# Mutating a minibinder against a Paenibacillus CBM-cenC protein

The target is a CBM-cenC domain-containing protein from Paenibacillus solanacearum, and the sequence used here may be one domain of it.

Target sequence: MGSHRRHGTILYRRGRSKRRTIIRRKWPLGRARVKRTAWGSLQNGGFEKATPIQADYWSVSSNDIYFENDYPLFGSRYAVIALSRGEQAVLSQVTLPLHDTDYKLTFWLKRAASPMNGTIRISLIGSSLLPLTYKASAAPYGQWRKFVVTISRRALEPGRSHTLSIRFKAVGSNLLLHMDHVALLPK

The binding site spans strands and loops, mixing hydrophobic side chains with polar and charged ones. A 93-residue minibinder meets it through helices 2, 3 and 4.

Starting binder: MSRAEKIKKLVKELIELLKKNKPKMDDYYKDHAEKIIKNLEKLLKGEDAKQLKDDVGMLAFKAGVIVDHGGLKKALKEYDKIVEKLAKELEKV

Co-folded model of the target and the binder:
């Protein structure tokens, strides 16, 4: 069930559809620091402060993760994960020091093509949280869906930064995902 | 000409577009383009139209990201023409 079984390459075309009605927001430079409370213990969770190849506070493992501005959930940018069959890539951020409280990790995903198989693995390095794995098919095609992960304070090292690591794997098919609005909020 | 042969002809055009424009790219995009070119060239040896459809689609998409993000406006216009034809052929697979 590849992305073009029903719609040819329109599903793969970069932002040239009429649906590219521009949500043009003039995002003030430097306001990413002011908005870090909206992302909790993460920074730049909306990817607003970015070039196509770099988003502030985020690390990408390869050029298969990049940032576009044509179909964001909110704001002006979002992350695109474009993997050929058998490839993988990691999106990660070192958090602000965590408080001694439970947290809620939230993120939004959309499938921009119809991948058959793939995984998203969530890890919080520095914690005892067991990695969580989602099938890419859990993200709806063409629509954004919010995912919520509850993180017990018992798994955390309060006062220390942790590393949020999101690993994407294309398994048996290509994978084209959009991600936006990543937040790590105290409960 | 068979469906696969029509698709491969367009893939060759895409390869040539990338090769022609690679000297104009900075090192980041040049390295990415080389990887895409190699993978596209491997697909020219494939026989399965359904497999070719999936693999070509993603590689063509990645090629477009490079040409667009690299700021190669003339190349992007040429890319769009190739991909429009390619989309029509892939849709028929």
């Amino acid at each position: 069930m590849g992305s073009h079984r029903r719609h040819g390459t329109i599903l793969y075309r970069r932002g040239r559809s009429k649906r590219r009605t521009i949500i043009r927001r003039k995002w003030p430079l430097g306001r990413a620091r002011v908005k870090r409370t909206a992302w909790g213990s993460l920074q730049n969770g909306g990817f607003e402060k970015a070039t196509p190849i770099q988003a502030d506070y985020w690390s990408v493992s390869s050029n298969d993760i990049y940032f576009e501005n044509d179909y964001p959930l909110f704001g002006s940018r979002y992350a695109v994960i474009a993997l050929s069959r058998g490839e993988q890539a990691v999106l990660s951020q070192v958090t602000l020091p965590l408080h001694d409280t439970d947290y809620k990790l939230t993120f939004w995903l959309k499938r921009a093509a119809s991948p058959m198989n793939g995984t998203i693995r969530i890890s919080l390095i520095g914690s005892s949280l067991l990695p969580l794995t989602y099938k890419a098919s859990a993200a709806p095609y063409g629509q954004w869906r919010k995912f919520v992960v509850t993180i017990s304070r018992r798994a955390l090292e309060p006062g220390r930064s942790h590393t949020l690591s999101i690993r994407f794997k294309a398994v048996g098919s290509n994978l084209l995902l959009h991600m936006d609005h990543v937040a790590l909020l105290p409960k | 000409m068979s469906r696969a042969e029509k698709i491969k002809k367009l893939v060759k055009e895409l390869i040539e577009l990338l090769k022609k424009n690679k000297p104009k790219m900075d090192d980041y995009y040049k390295d990415h383009a080389e990887k895409i070119i190699k993978n596209l060239e491997k697909l020219l040896k494939g026989e399965d139209a359904k497999q070719l459809k999936d693999d070509v689609g993603m590689l063509a998409f990645k090629a477009g990201v490079i040409v667009d993000h690299g700021g190669l406006k003339k190349a992007l216009k040429e890319y769009d023409k190739i991909v429009e034809k390619l989309a029509k052929e892939l849709e028929k697979v």

Nothing here has been assayed: all structures and all effects on binding are a model's predictions. Each design is made from the running best and compared with it, and every mutation is in the binder.

## Design 1: H32F

With H32F, in helix 2, predicted affinity is much higher. Both the histidine and the phenylalanine rest against target N63, although the binder's pose shifts. A less polar ring may fit there better, but the unchanged partner leaves the size of the gain unexplained. H32F is carried forward.

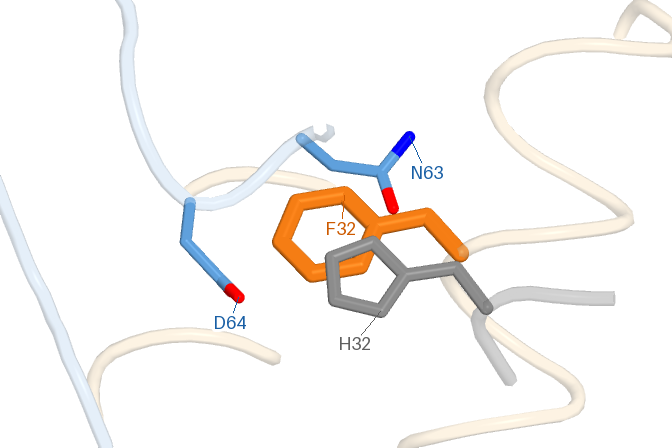
H32F near target N63 and D64, with the old side chain in gray, the new one in orange and target residues in blue. Here and below, any dashes link polar atoms that lie close in one sampled model; only those that persist from model to model count as bonds in the text.

## Design 2: D54E/F61I

The helix 3 pair D54E/F61I is predicted to bind more weakly. Binder E54 keeps a backbone hydrogen bond to target N174 and adds a salt bridge with target R85. Binder F61 lay against target L176, whereas I61 only grazes that residue and target Y66. Losing the ring may outweigh the new salt bridge, though neither mutation is tested alone. Both are dropped.

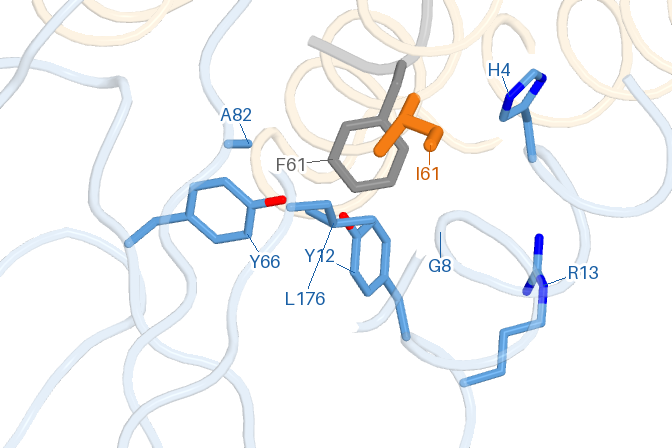
F61I among target residues including Y12, Y66, A82 and L176.

## Design 3: K35R

K35R, in helix 2, is predicted to be advantageous. In the running best, the lysine forms a salt bridge with target D64. Arginine keeps it, bridges to target E87 as well and hydrogen-bonds to target N63. Its broad guanidinium group probably suits this acidic patch by reaching several partners at once. The running best becomes H32F/K35R.

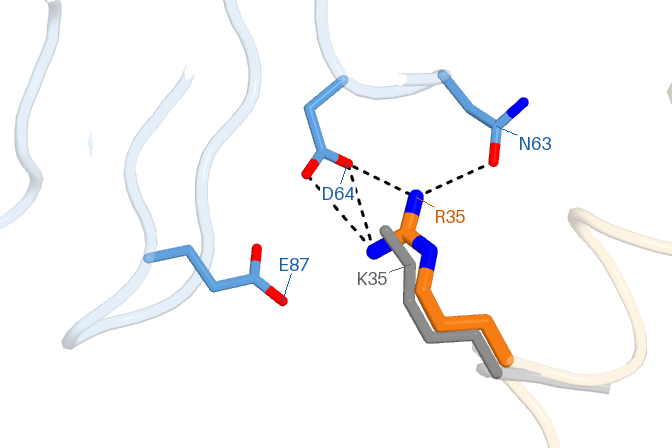
K35R with target N63, D64 and E87.

## Design 4: Y28D

Y28D lowers predicted affinity. This helix 2 tyrosine lies against target I53 and N63 and hydrogen-bonds to the latter. Aspartate retains only the I53 contact, and binder R35 also loses its hydrogen bond to target N63. A short, charged side chain seems unable to span the surface the ring covers, so tyrosine stays.

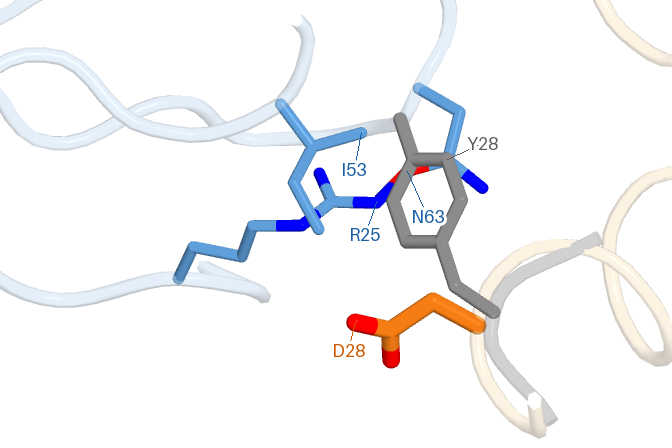
Y28D beside target R25, I53 and N63.

## Design 5: K62M/H69N

Together, K62M/H69N in helix 3 are predicted to be severely damaging. Binder K62 forms salt bridges with target D64 and E87 and a hydrogen bond to the backbone of target A82. Binder H69 contacts target P52, Y66 and E68, hydrogen-bonding to the last. The variant cannot be placed reliably, so its contacts are unknown. Methionine lacks lysine's charge and asparagine lacks histidine's ring, and either loss could matter. Neither mutation is kept.

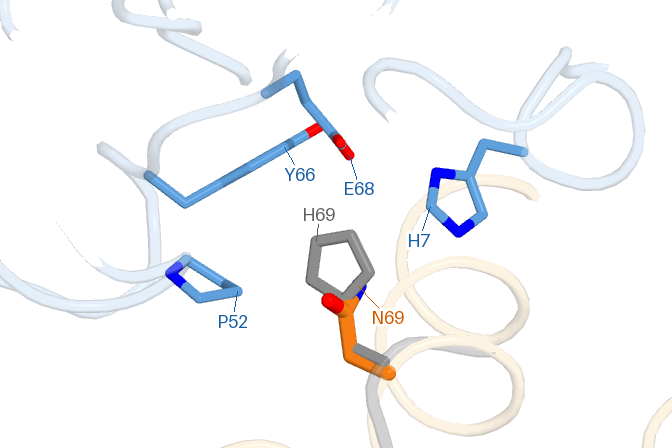
H69N, with the variant overlaid on the earlier pose, near target P52, Y66 and E68.

## Design 6: L86I

L86I, in helix 4, is predicted to be tolerated, with essentially no change in binding. Leucine touches target I10, while isoleucine has no lasting partner. Elsewhere, binder K62 gains contact with target L83. The leucine's contact appears dispensable, but the swap offers no advantage and is not adopted.

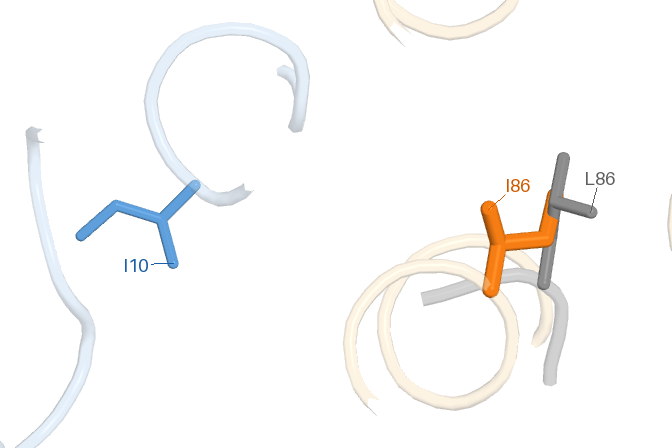
L86I next to target I10.

## Design 7: M58K

Predicted affinity is far lower with M58K. In helix 3, the methionine nestles among target Y12, A82, L83, S84 and N174. No dependable arrangement of the complex emerges with lysine. A likely reason is the cost of burying a charge in this partly hydrophobic pocket. The running best is unchanged.

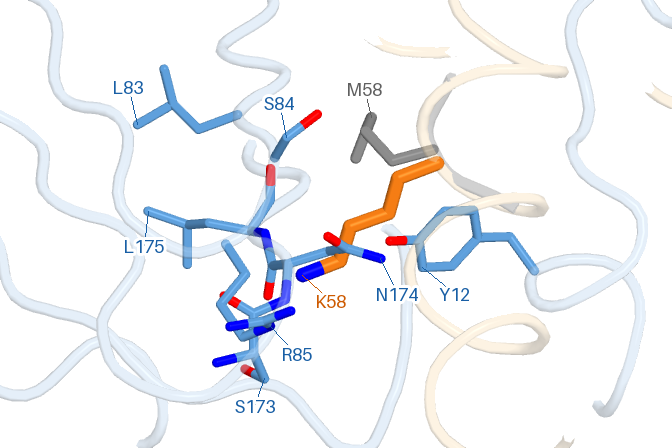
M58K superimposed on the earlier pose, with target residues including Y12, L83, S84 and N174.

## Design 8: A87W

A87W leaves predicted affinity about level. This helix 4 alanine only brushes target I10, whereas tryptophan leans on target T9 in a shifted pose. Added bulk can thus make a contact without bringing a net benefit. Alanine is retained.

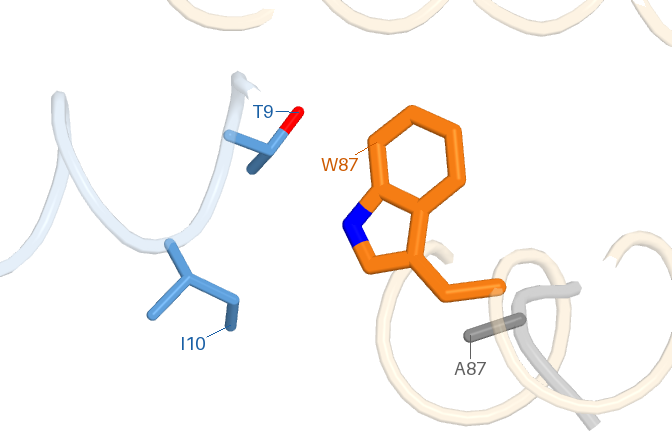
A87W alongside target T9 and I10.

## Design 9: Y79F

The Y79F design is predicted to bind more weakly. Neither ring at this helix 4 position touches the target consistently, so the contacts do not explain the result. The hydroxyl might matter within the binder itself. The mutation is discarded.

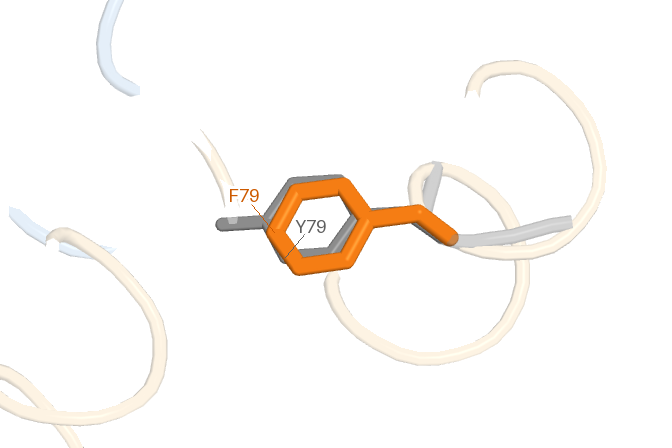
Y79F, with the old binder overlaid on the new pose and no target residue close enough to draw.

## Design 10: K53M/K62W

K53M/K62W, both in helix 3, sharply lowers predicted affinity. Binder K53 has no regular target partner, whereas binder K62 pairs with target D64 and E87. Where the variant sits is uncertain. Like design 5, it removes the charge at position 62, which suggests that the acidic patch needs it, although a second mutation clouds both cases. Both lysines stay.

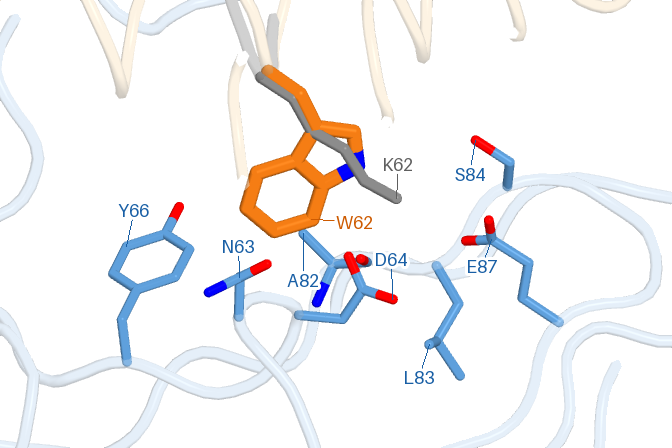
K62W mapped onto the earlier pose, near target residues including D64, A82 and E87.

## Design 11: M58Y

M58Y is predicted to be highly damaging. Methionine fits between target Y12, A82, L83, S84 and N174, but the tyrosine variant yields no trustworthy pose. Either the ring's bulk or its polar hydroxyl could be responsible, and this design cannot separate the two. It is set aside.

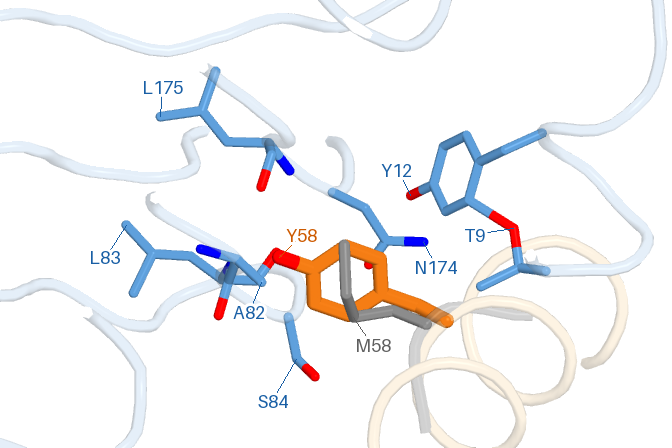
M58Y overlaid on the earlier pose, amid target residues including Y12, A82, L83 and N174.

## Design 12: N39H/F61T

With N39H/F61T, the binder is predicted to bind much more weakly. Position 39, in helix 2, only skims target E87 before and after. Binder F61 lies against target A82 and L176, while threonine instead touches target Y12 and hydrogen-bonds to the backbone of target I10 and L11. Binder M58 and H69 also lose contact with target S84 and Y66, respectively. The new hydrogen bonds may be poor compensation for the ring, but N39H could share the blame. Neither is kept.

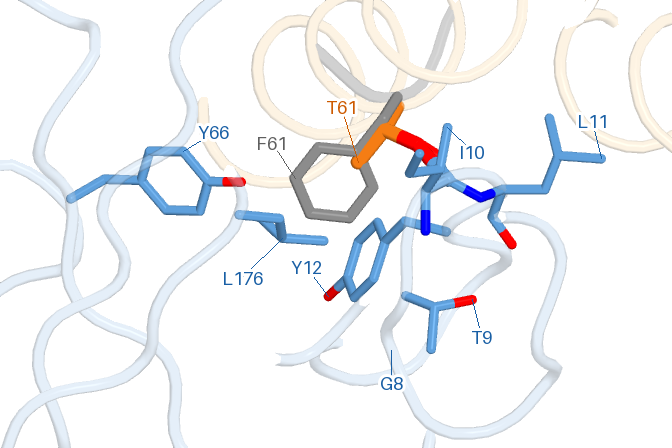
F61T with target residues including I10, L11, Y12 and L176.

## Design 13: V83L

V83L, in helix 4, makes little difference to predicted affinity. Valine contacts target I10, and after a shift in pose leucine finds no consistent partner. As in design 6, a contact with target I10 seems expendable. The running best keeps valine.

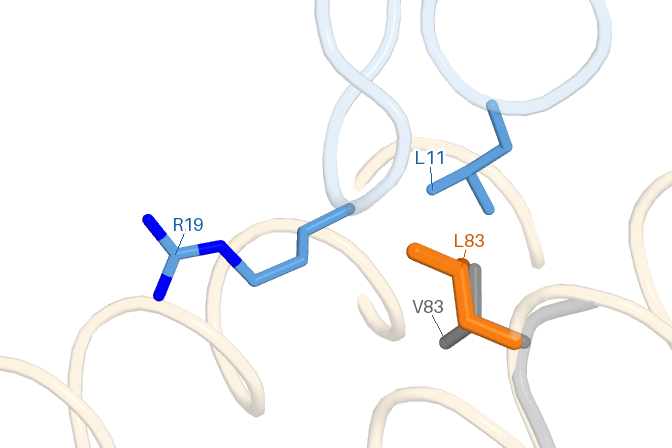
V83L, with the old binder superimposed on the new pose, near target L11 and R19.

## Design 14: F61Y

F61Y is predicted to be tolerated, with binding about the same. Tyrosine preserves the contacts with target A82 and L176, reaches target Y12 and hydrogen-bonds to target Y66. The pose shifts, and binder D68 and H69 gain polar contacts with target R14. Alongside designs 2 and 12, this suggests that the aromatic ring matters and the hydroxyl is optional. Phenylalanine remains.

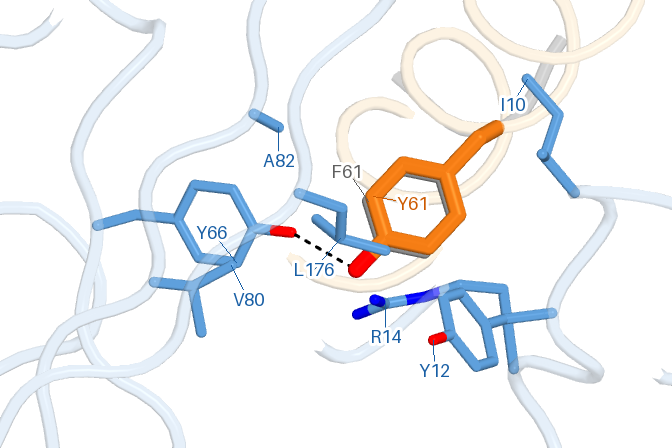
F61Y surrounded by target residues including Y12, R14, Y66, A82 and L176.

## Design 15: I82E/L90I

Predicted affinity is higher with the helix 4 pair I82E/L90I. Neither new side chain holds a target contact, and the one between binder L90 and target I10 disappears. In the shifted pose, binder N39 hydrogen-bonds to target E87, and binder D54 and D55 to target N174, while binder M58 parts from target S84. The benefit may therefore be indirect, and it cannot be assigned to either mutation. Both join H32F/K35R in the running best.

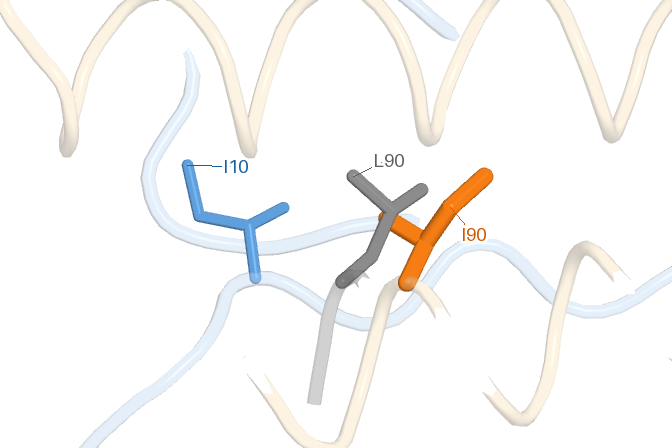
L90I beside target I10.

## Design 16: M58F

The M58F design is predicted to bind more tightly. Phenylalanine keeps methionine's contacts with target Y12, A82, L83 and N174, and trades target L176 for S84. Other contacts adjust: binder F32 reaches target Y66 and binder N39 hydrogen-bonds to target S84, while binder K62 loses its links to target S84 and E87.

The pocket appears to accept a ring, so polarity is a plausible reason for the lysine and tyrosine results. Those were tried before I82E/L90I, however, which makes the comparison imperfect. M58F is carried forward.

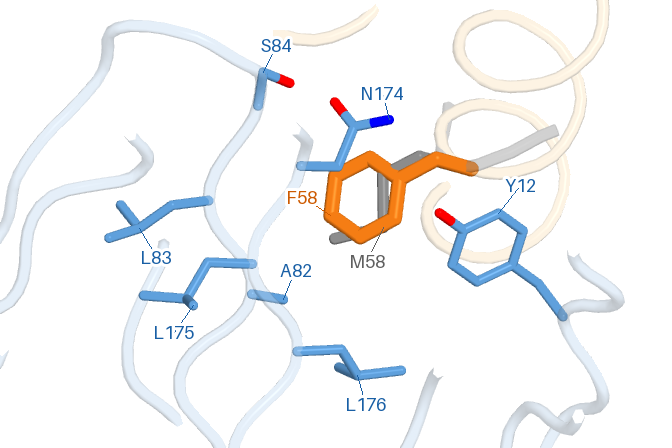
M58F among target residues including Y12, A82, L83, S84 and N174.

## Design 17: Y29I

Y29I, in helix 2, is predicted to be damaging. Tyrosine rests on target I53, a contact that isoleucine does not maintain. Binder D31 also loses its hydrogen bond to target N63, and binder H69 its hold on target E68. The longer aromatic side chain may steady this part of the interface, and it is retained.

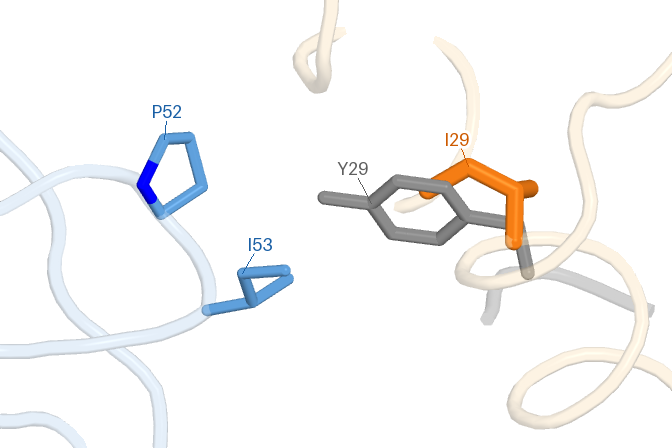
Y29I near target P52 and I53.

## Design 18: E84D

E84D, in helix 4, leaves predicted affinity essentially unchanged. Glutamate and aspartate both form a salt bridge with target R14, whose long, flexible side chain can probably accommodate either length. The running best stands.

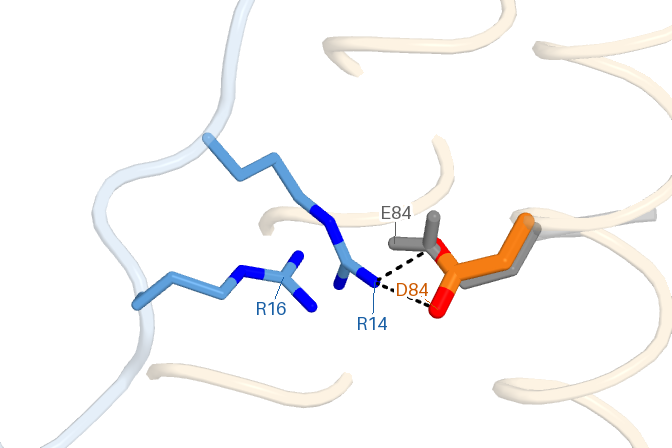
E84D with target R14 and R16.

## The resulting binder: H32F/K35R/M58F/I82E/L90I

Design 16 is the best overall. Its predicted affinity is much higher than that of the starting binder, and its interface is modelled with confidence.

Final binder: MSRAEKIKKLVKELIELLKKNKPKMDDYYKDFAERIIKNLEKLLKGEDAKQLKDDVGFLAFKAGVIVDHGGLKKALKEYDKEVEKLAKEIEKV

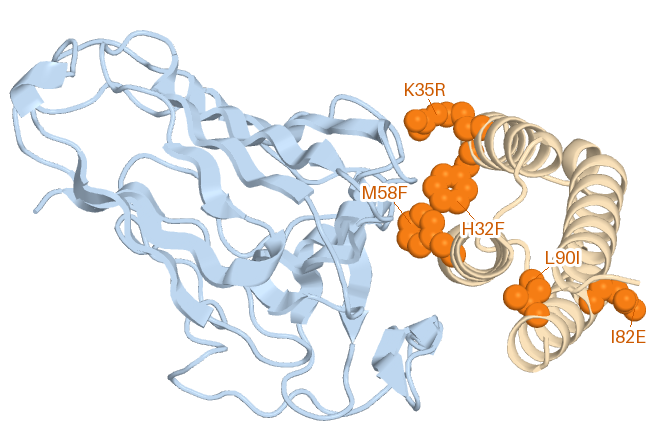
The whole final complex, with the target in pale blue, the binder in pale orange and side chains that differ from the start as orange spheres.

## What this target wants from a binder

On binder helix 3, the predictions favor a nonpolar side chain at position 58, best of those tried being phenylalanine, against target Y12, A82 and L83. Next to it, they point to an aromatic ring at 61, either phenylalanine or tyrosine, against target L176.

The acidic patch around target D64 favors positive charge: arginine at binder position 35 and, judging from paired mutations, lysine at 62. On helix 2, the aromatic binder residues Y28, Y29 and F32 are preferred for covering target I53 and N63.

Binder helix 4 is more forgiving, tolerating the swaps tried at 83, 84, 86 and 87. It still matters, since Y79 and the I82E/L90I pair are favored without lasting target contacts of their own.

The predictions argue against a charge or hydroxyl at binder position 58, against replacing the rings at 28, 29 or 61 with smaller side chains, and against removing the charge at 62.